# A helical minibinder against an Rrf2 family regulator

The target was an Rrf2 family transcriptional regulator from a Rhodothermales bacterium, possibly one domain of the full protein. The binding site brought together its N terminus, a leucine-rich loop and helices near its C terminus, forming a largely hydrophobic surface with polar and charged edges. The binder was a 66-residue miniprotein that met this site with two helices.

Target sequence: MFSKTFQYGLKASVLLALRPEGEYVKVREMSEQLHIPKSVLAKTLQVLGSAGVIDTLRGPSGGCRWNTASDGLSLVDLAQILEGDFQFQGCLLGLTDCGPEDNCILPEFSPARLQSAMQAVSLRDVAEQCRGRSDYNQTKDS

Starting binder sequence: PPPFTPAEMRRVKAEARRTFRRLVRIRRRLLRERGLAGLEDSEEDLEWQGNIFILIYVPLMAQLRQ

Predicted complex (target, then binder):
């Protein structure tokens, strides 16, 4: 199962990747739109900025923008950046002590197949699939 | 690789919704069988639903790149 750090990093990446090229977005706006506490989100954005996934603007207002060189990063690349040495493990159904079917009853979602799929899909692919979803829609207010 | 076409994205979205509903039903059944039905509307259950959504889309998109 994915950690909260990975989930937040992916959501932040999708939000920024869907903004017009070159647009900086304030951390507070991202926090409000994604419903992620600002302090937690800021730590995630710092990791993404240090890795070059996004550009950050230092200063009192602070802001983040998508680095288009990151369009081709895979989900495995993102997970490694956010969590270090990454290998997908866990139960797709989110149960820590599964019942009589401890082997996945959904073999099409095995850890190995999911790992392979995460290597084959880019951050741009995920962002474009999410375009139009309410979490990533900007209300026109600035 | 080239971007997915709009038709491919619509196909993935439709398949993902069907798969999501299936997994929600299976999880609800398993929670109830284990006496954990109180988790069905908890913060943990909502977090799982958000997490699983990503896990459904990614394999479906990867299949189109075969």
């Amino acid at each position: 199962m994915f950690s909260k750090t990975f989930q937040y990093g992916l959501k932040a990446s999708v939000l920024l990747a869907l903004r017009p090229e070159g647009e900086y977005v304030k951390v507070r706006e991202m926090s409000e739109q994604l419903h992620i506490p600002k302090s937690v989100l800021a730590k995630t954005l710092q990791v993404l900025g240090s890795a070059g996934v996004i550009d950050t603007l230092r200063g009192p207002s602070g802001g983040c923008r998508w680095n288009t060189a990151s369009d081709g990063l895979s989900l495995v690349d993102l997970a490694q950046i956010l969590e270090g040495d990454f290998q997908f493990q866990g139960c797709l159904l989110g149960l820590t002590d599964c019942g009589p079917e401890d082997n996945c009853i959904l073999p099409e979602f095995s850890p190995a197949r999911l790992q392979s799929a995460m290597q084959a899909v880019s951050l741009r692919d995920v962002a474009e699939q999410c375009r139009g979803r309410s979490d990533y829609n900007q209300t026109k207010d600035s | 690789p080239p971007p997915f076409t709009p038709a491919e994205m619509r196909r993935v979205k439709a398949e993902a919704r069907r798969t999501f509903r299936r997994l929600v039903r299976i999880r609800r059944r398993l929670l109830r069988e284990r006496g954990l039905a109180g988790l069905e509307d908890s913060e943990e259950d909502l977090e799982w639903q958000g997490n699983i959504f990503i896990l459904i889309y990614v394999p479906l998109m990867a299949q189109l790149r075969q």

All structures and effects on binding described here were computed, not measured. Each candidate was made from the current lead, initially the starting binder, and compared with it.

## The target's leucine-rich loop

The first candidate combined R27Q and E47Q, and predicted affinity decreased. In the binder's first helix, Arg27 had hydrogen-bonded to the backbone of target Leu93, which the shorter Gln27 only grazed, and binder Ile26 also lost contact with that leucine. In the second helix, Gln47 made no lasting contact where Glu47 had lain against target Lys4. Either the lost hydrogen bond or the lost charge could have been responsible.

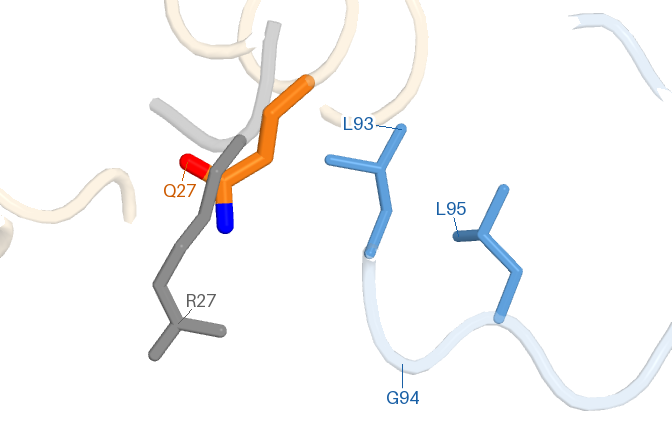
R27Q beside target Leu93, Gly94 and Leu95, with the old side chain in gray, the new one in orange and target residues in blue. These views use one predicted model apiece and draw its polar contacts as dashes; only those that persist from model to model count as bonds in the text.

L30Y, farther along the first helix, was predicted to bind worse. Like the leucine, Tyr30 rested on target Leu95, and it also reached Asp97 and hydrogen-bonded to Thr96. The contacts did not explain the decline, a reminder that added hydrogen bonds need not improve a design.

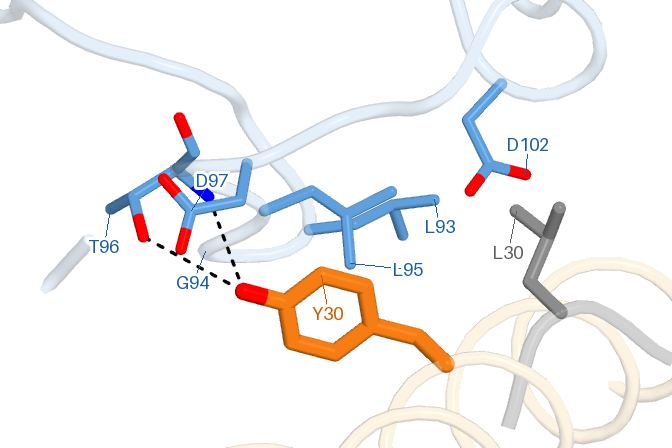
L30Y with the target loop from Leu93 to Asp97.

At the same position, L30R was predicted to be tolerated. Arg30 kept the contact with target Leu95, probably through the hydrocarbon part of its side chain. Gains and losses elsewhere appeared to balance: binder Met9 and Lys13 gained contact with target Gln129, for example, while binder Leu55 parted from target Leu92. With no advantage to the change, Leu30 was kept.

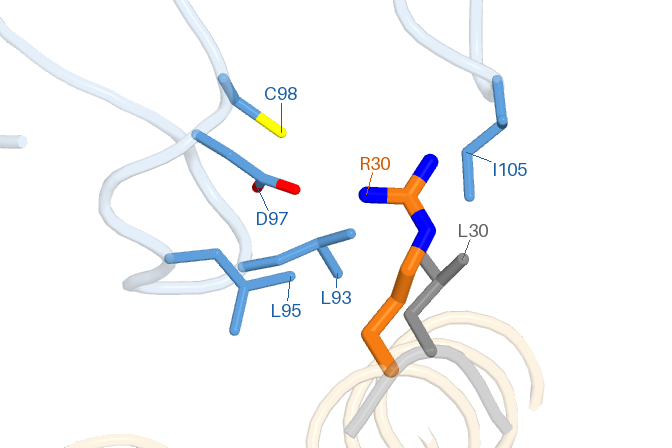
L30R near target Leu93, Leu95 and Asp97.

Pairing L23H with R65Y left predicted affinity about the same, although the binder adopted a different pose. Binder Leu23 had sat among target Leu92, Leu93 and Leu106, whereas His23 hydrogen-bonded to the Leu93 backbone and touched Leu95 and Ile105. At the end of the second helix, Tyr65 replaced neither the arginine's salt bridge to target Asp125 nor its hydrogen bond to the Ala120 backbone. The new arrangement may have offset these losses, but the starting binder remained the current lead.

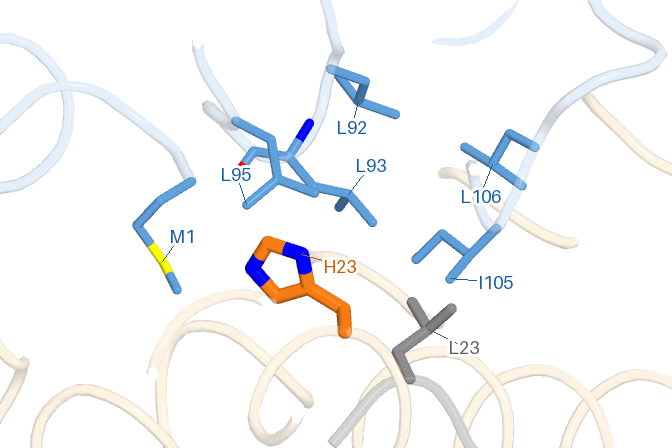
L23H among target Leu92, Leu93, Leu95, Ile105 and Leu106.

## The Gln129 edge and the target's N terminus

M9L, near the start of the first helix, increased predicted affinity. Binder Met9 had contacted target Glu128 and made a backbone hydrogen bond to Gln129. Leu9 preserved both interactions and also packed against Gln129. A branched, less flexible side chain may have fitted the hydrocarbon portions of these polar residues more closely. This candidate became the current lead.

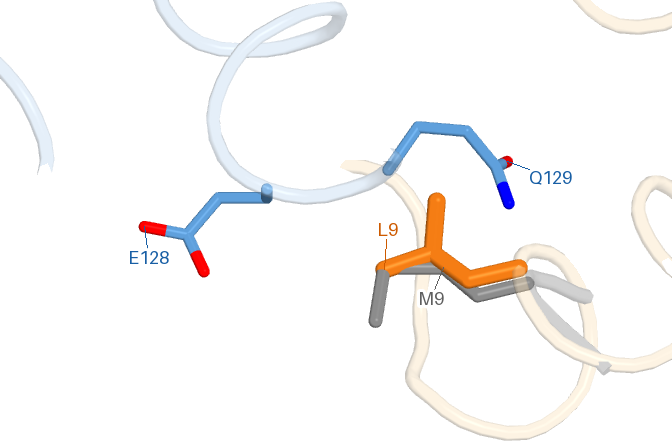
M9L beside target Glu128 and Gln129.

The next candidate carried N51Q and P59A, both in the second helix, and was predicted to bind better. Binder Asn51 had touched target Met1 and Phe2 and hydrogen-bonded to Gln7. The longer Gln51 lay against Met1 and Gln7 and hydrogen-bonded to the Phe2 backbone instead. Ala59 contacted target Phe109 in place of the proline's partners, Leu114 and Ala117.

Elsewhere, binder Ile54 gained target Tyr136, and binder Tyr57 gained Cys130 and Arg133, while contacts with target Leu75 and the Ala120 backbone were lost. Removing a proline restores a backbone hydrogen-bond donor and may have let the helix settle differently, but neither change was tested alone. Both were carried forward with M9L in the current lead.

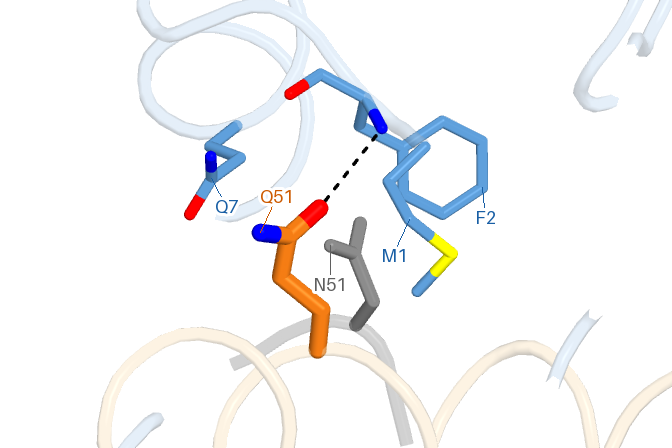
N51Q with target Met1, Phe2 and Gln7.

K13R together with W48F had little effect on predicted affinity. In the first helix, Arg13 hydrogen-bonded to target Gln129, which the lysine had only brushed. In the second, Trp48 had hydrogen-bonded to the backbone of target Leu92 and rested on Leu93. Phe48, which has no ring NH to donate, lay instead against target Leu10, Lys11, Cys130 and Tyr136 in a different pose. Neither change was retained.

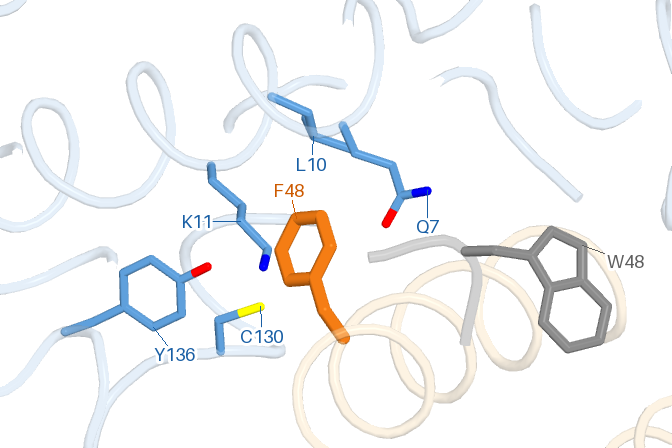
W48F with target Leu10, Lys11, Cys130 and Tyr136, the old binder superimposed on the new pose.

## Around target Arg133 and Ala117

Y57N, in the second helix, was expected to reduce affinity sharply. Binder Tyr57 had spread across target Gln129, Cys130 and Arg133 and hydrogen-bonded to the arginine. Asn57 kept none of this, making only glancing contact with target Phe109 in an altered pose. The small amide probably could not replace the ring's broad surface or the reach of its hydroxyl, suggesting that the tyrosine helped fix the binder's position.

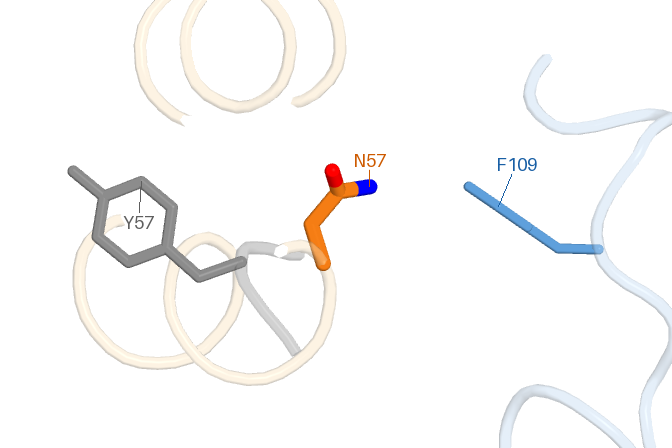
Y57N near target Phe109, with the old binder superimposed on the new pose.

With E47D and Y57T combined, predicted affinity fell steeply. The pose again changed: Thr57 lay against target Phe109, away from the tyrosine's partners, and Asp47 formed a salt bridge with target Arg133 where Glu47 had paired with Lys4. The result was consistent with a need for a large side chain at binder position 57, though the two changes could not be separated here.

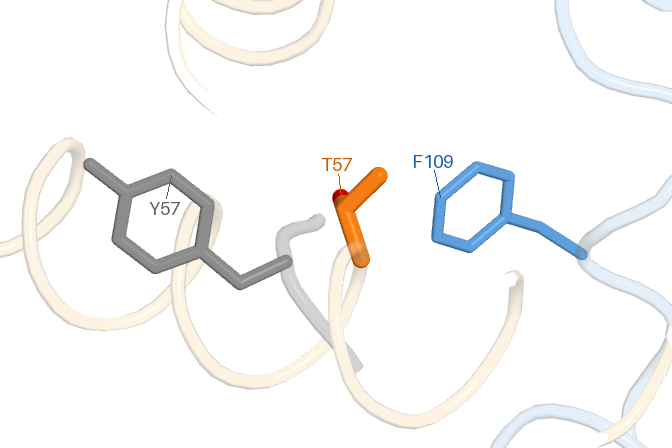
Y57T near target Phe109, with the old binder superimposed on the new pose.

The combination of L30Y and A62L was predicted to be strongly damaging. Tyr30 kept the contact with target Leu95, and Leu62, late in the second helix, added target Ser116 to the alanine's contact with Ala117. However, binder Leu9 lost its contact with target Glu128 and its hydrogen bond to Gln129, and binder Tyr57 lost Cys130. The added bulk may have eased the binder away from that edge. Because L30Y had already been unfavorable alone, the decline could not be assigned simply to Leu62.

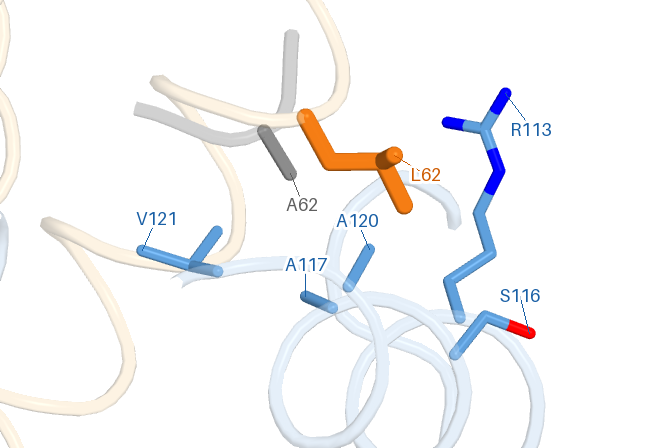
A62L beside target Arg113, Ser116, Ala117 and Ala120.

When A62L was paired with F53I, predicted affinity was essentially unchanged. Ile53, in the second helix, maintained the phenylalanine's contact with target Arg133, and Leu62 again touched Ser116 and Ala117. Binder Phe4 gained a backbone hydrogen bond to target Asp125, while binder Arg65 lost its salt bridge to that residue and binder Met61 lost target Val126. Leucine could thus be accommodated at position 62 in this setting, but the current lead stood.

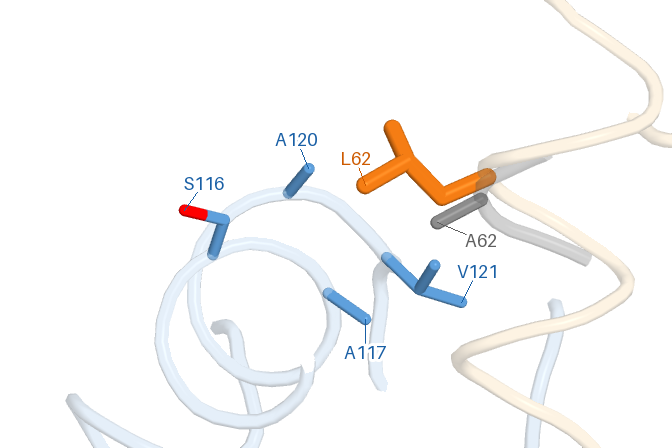
A62L with target Ser116, Ala117, Ala120 and Val121.

E47D alone was predicted to bind worse. As before, Asp47 paired with target Arg133 in a different pose, and the salt bridge to Lys4 was lost. Aspartate keeps the charge but is one methylene shorter, so reach probably mattered. The decline was smaller than when Y57T accompanied it, suggesting that losing the tyrosine had carried its own cost.

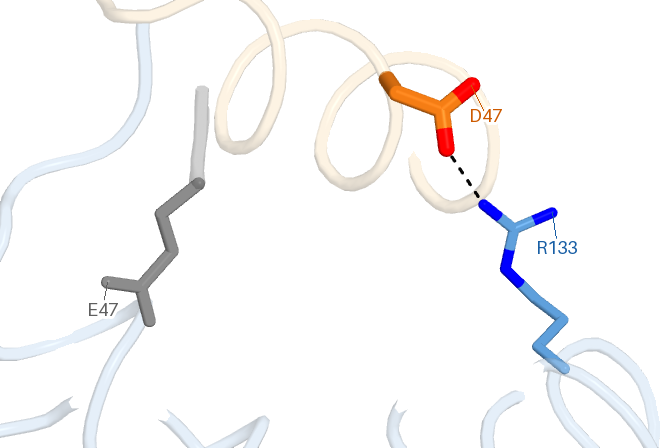
E47D with target Arg133, the old binder superimposed on the new pose.

## The hydrophobic centre and its rim

T19G with L55F produced a large decrease in predicted affinity. No reliable binding arrangement emerged, so the new contacts could not be read. Binder Thr19, in the first helix, had rested on target Phe109, and Leu55, in the second, had nestled among target Met1, Phe2, Phe88, Leu92 and Met118. Phenylalanine may have overfilled that pocket, or glycine may have removed useful packing and loosened the helix.

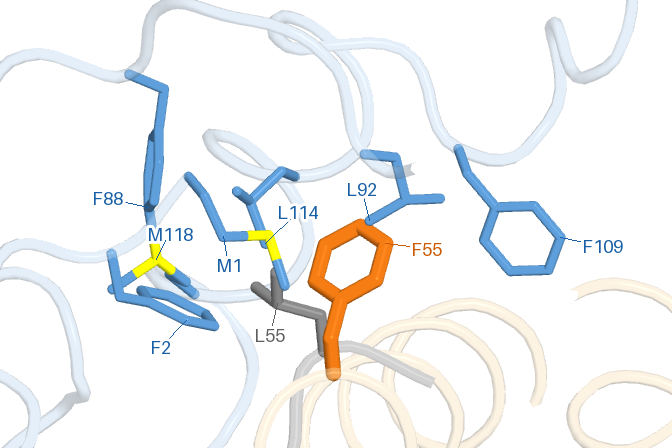
L55F with target Met1, Phe2, Phe88, Leu92 and Met118.

The candidate bearing L23K and F53E was predicted to bind far worse. In a changed pose, Lys23 retained the leucine's contact with target Leu106, added Met1 and Leu93, and hydrogen-bonded to the Leu92 backbone. Glu53 did not pair with target Arg133, the phenylalanine's partner, and only skimmed Met1 and Phe2. Placing charges against hydrophobic surface may have been costly, since they must shed water to lie there.

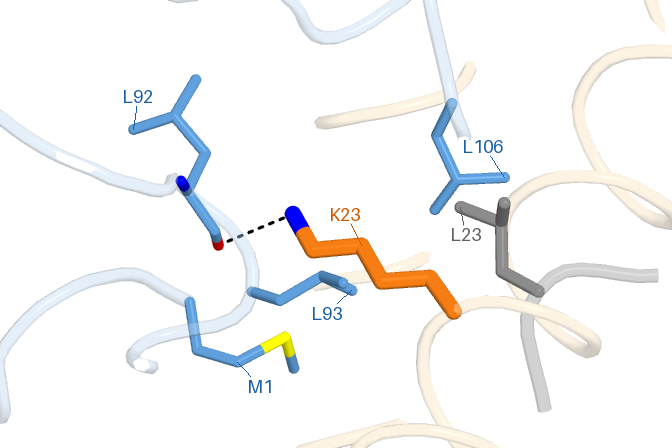
L23K among target Met1, Leu92, Leu93 and Leu106.

F53L on its own was expected to reduce affinity. The binder shifted pose, and Leu53 touched target Phe2 instead of Arg133. An aromatic face can sit favorably against arginine, but isoleucine had also held this contact in the A62L candidate. Side-chain shape may therefore have mattered more than hydrophobicity or aromaticity alone.

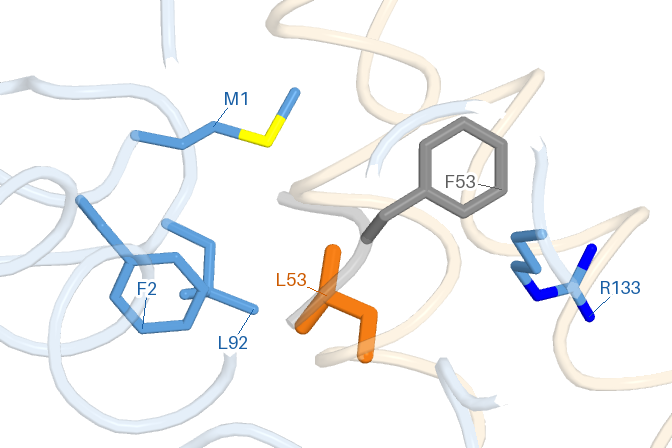
F53L with target Phe2 and Arg133, the old binder superimposed on the new pose.

W48F without a second change was predicted to be tolerated. Phe48 again gave up the tryptophan's interactions with target Leu92 and Leu93 for Leu10, Lys11, Cys130 and Tyr136 in another pose. The matching outcomes suggested that K13R had added little earlier, and that alternative packing could make up for the lost hydrogen bond. Trp48 was kept.

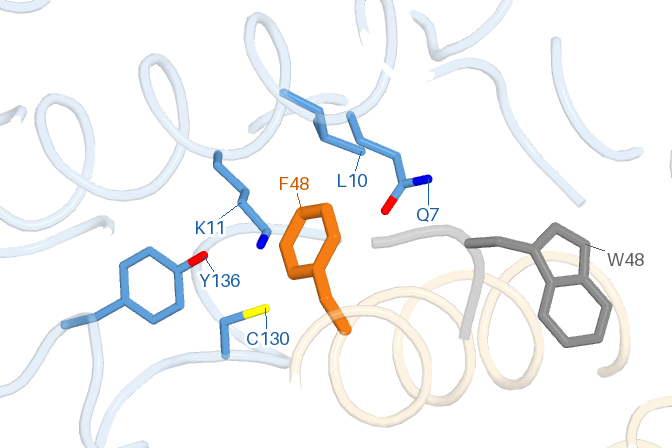
W48F among target Gln7, Leu10, Lys11, Cys130 and Tyr136, with the old binder superimposed on the new pose.

Combining L9G and F53N lowered predicted affinity. Gly9 preserved the backbone hydrogen bond to target Gln129 but had no side chain to pack against it or Glu128, and Asn53 scarcely reached target Arg133. Binder Val58 regained target Leu75, while binder Ile54 and Tyr57 lost the contacts with Tyr136, Cys130 and Arg133 acquired earlier. Both changes removed nonpolar surface, and either could have loosened this side of the interface.

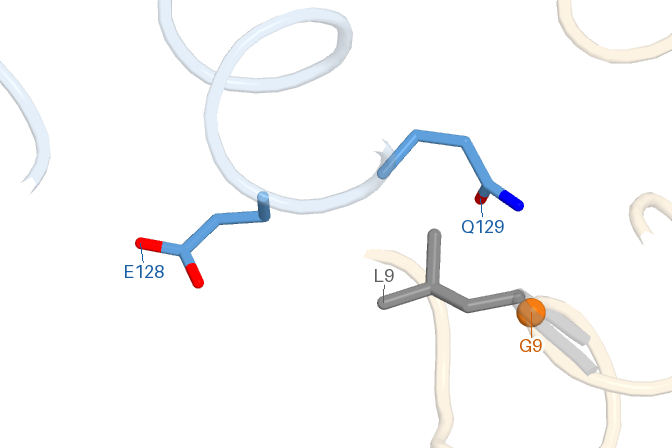
L9G beside target Glu128 and Gln129.

## What the target wants from a binder

The best design carried M9L, N51Q and P59A. It was predicted to bind far better than the starting binder, and its interface was modelled with confidence.

Final binder sequence: PPPFTPAELRRVKAEARRTFRRLVRIRRRLLRERGLAGLEDSEEDLEWQGQIFILIYVALMAQLRQ

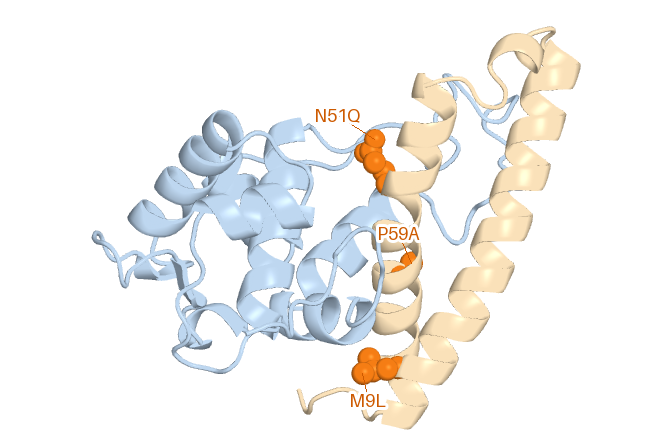
The final complex, with the target in pale blue, the binder in pale orange and side chains that differ from the start as orange spheres.

The predictions favored a hydrophobic second helix at the centre of the site. Binder Leu55 filled the pocket by target Phe2, Phe88 and Met118, with Ile52, Ile54, Val58 and Met61 covering the neighboring surface, although none of these was tested individually. The clearest requirement was Tyr57, a large aromatic side chain able to hydrogen-bond to target Arg133. Beside it, position 53 did best with residues that held the same arginine: phenylalanine or, alongside A62L, isoleucine.

At the edges, the predictions favored leucine at binder position 9 against target Glu128 and Gln129, and the reach of glutamate at 47 toward target Lys4. Gln51, by the target's N terminus, and Ala59 were favored as a pair. Arg27 was worth keeping for its hydrogen bond to the target's Leu93 backbone, though that evidence came from a paired change. Position 30 accepted leucine or arginine, and position 48 accepted tryptophan or, in a different pose, phenylalanine.

The predictions argued against small polar residues at binder position 57, aspartate at 47, tyrosine at 30 and leucine at 53. Less certainly, because these changes came in pairs, they also disfavored glycine in the first helix, extra bulk at 55 and charges at 23 and 53.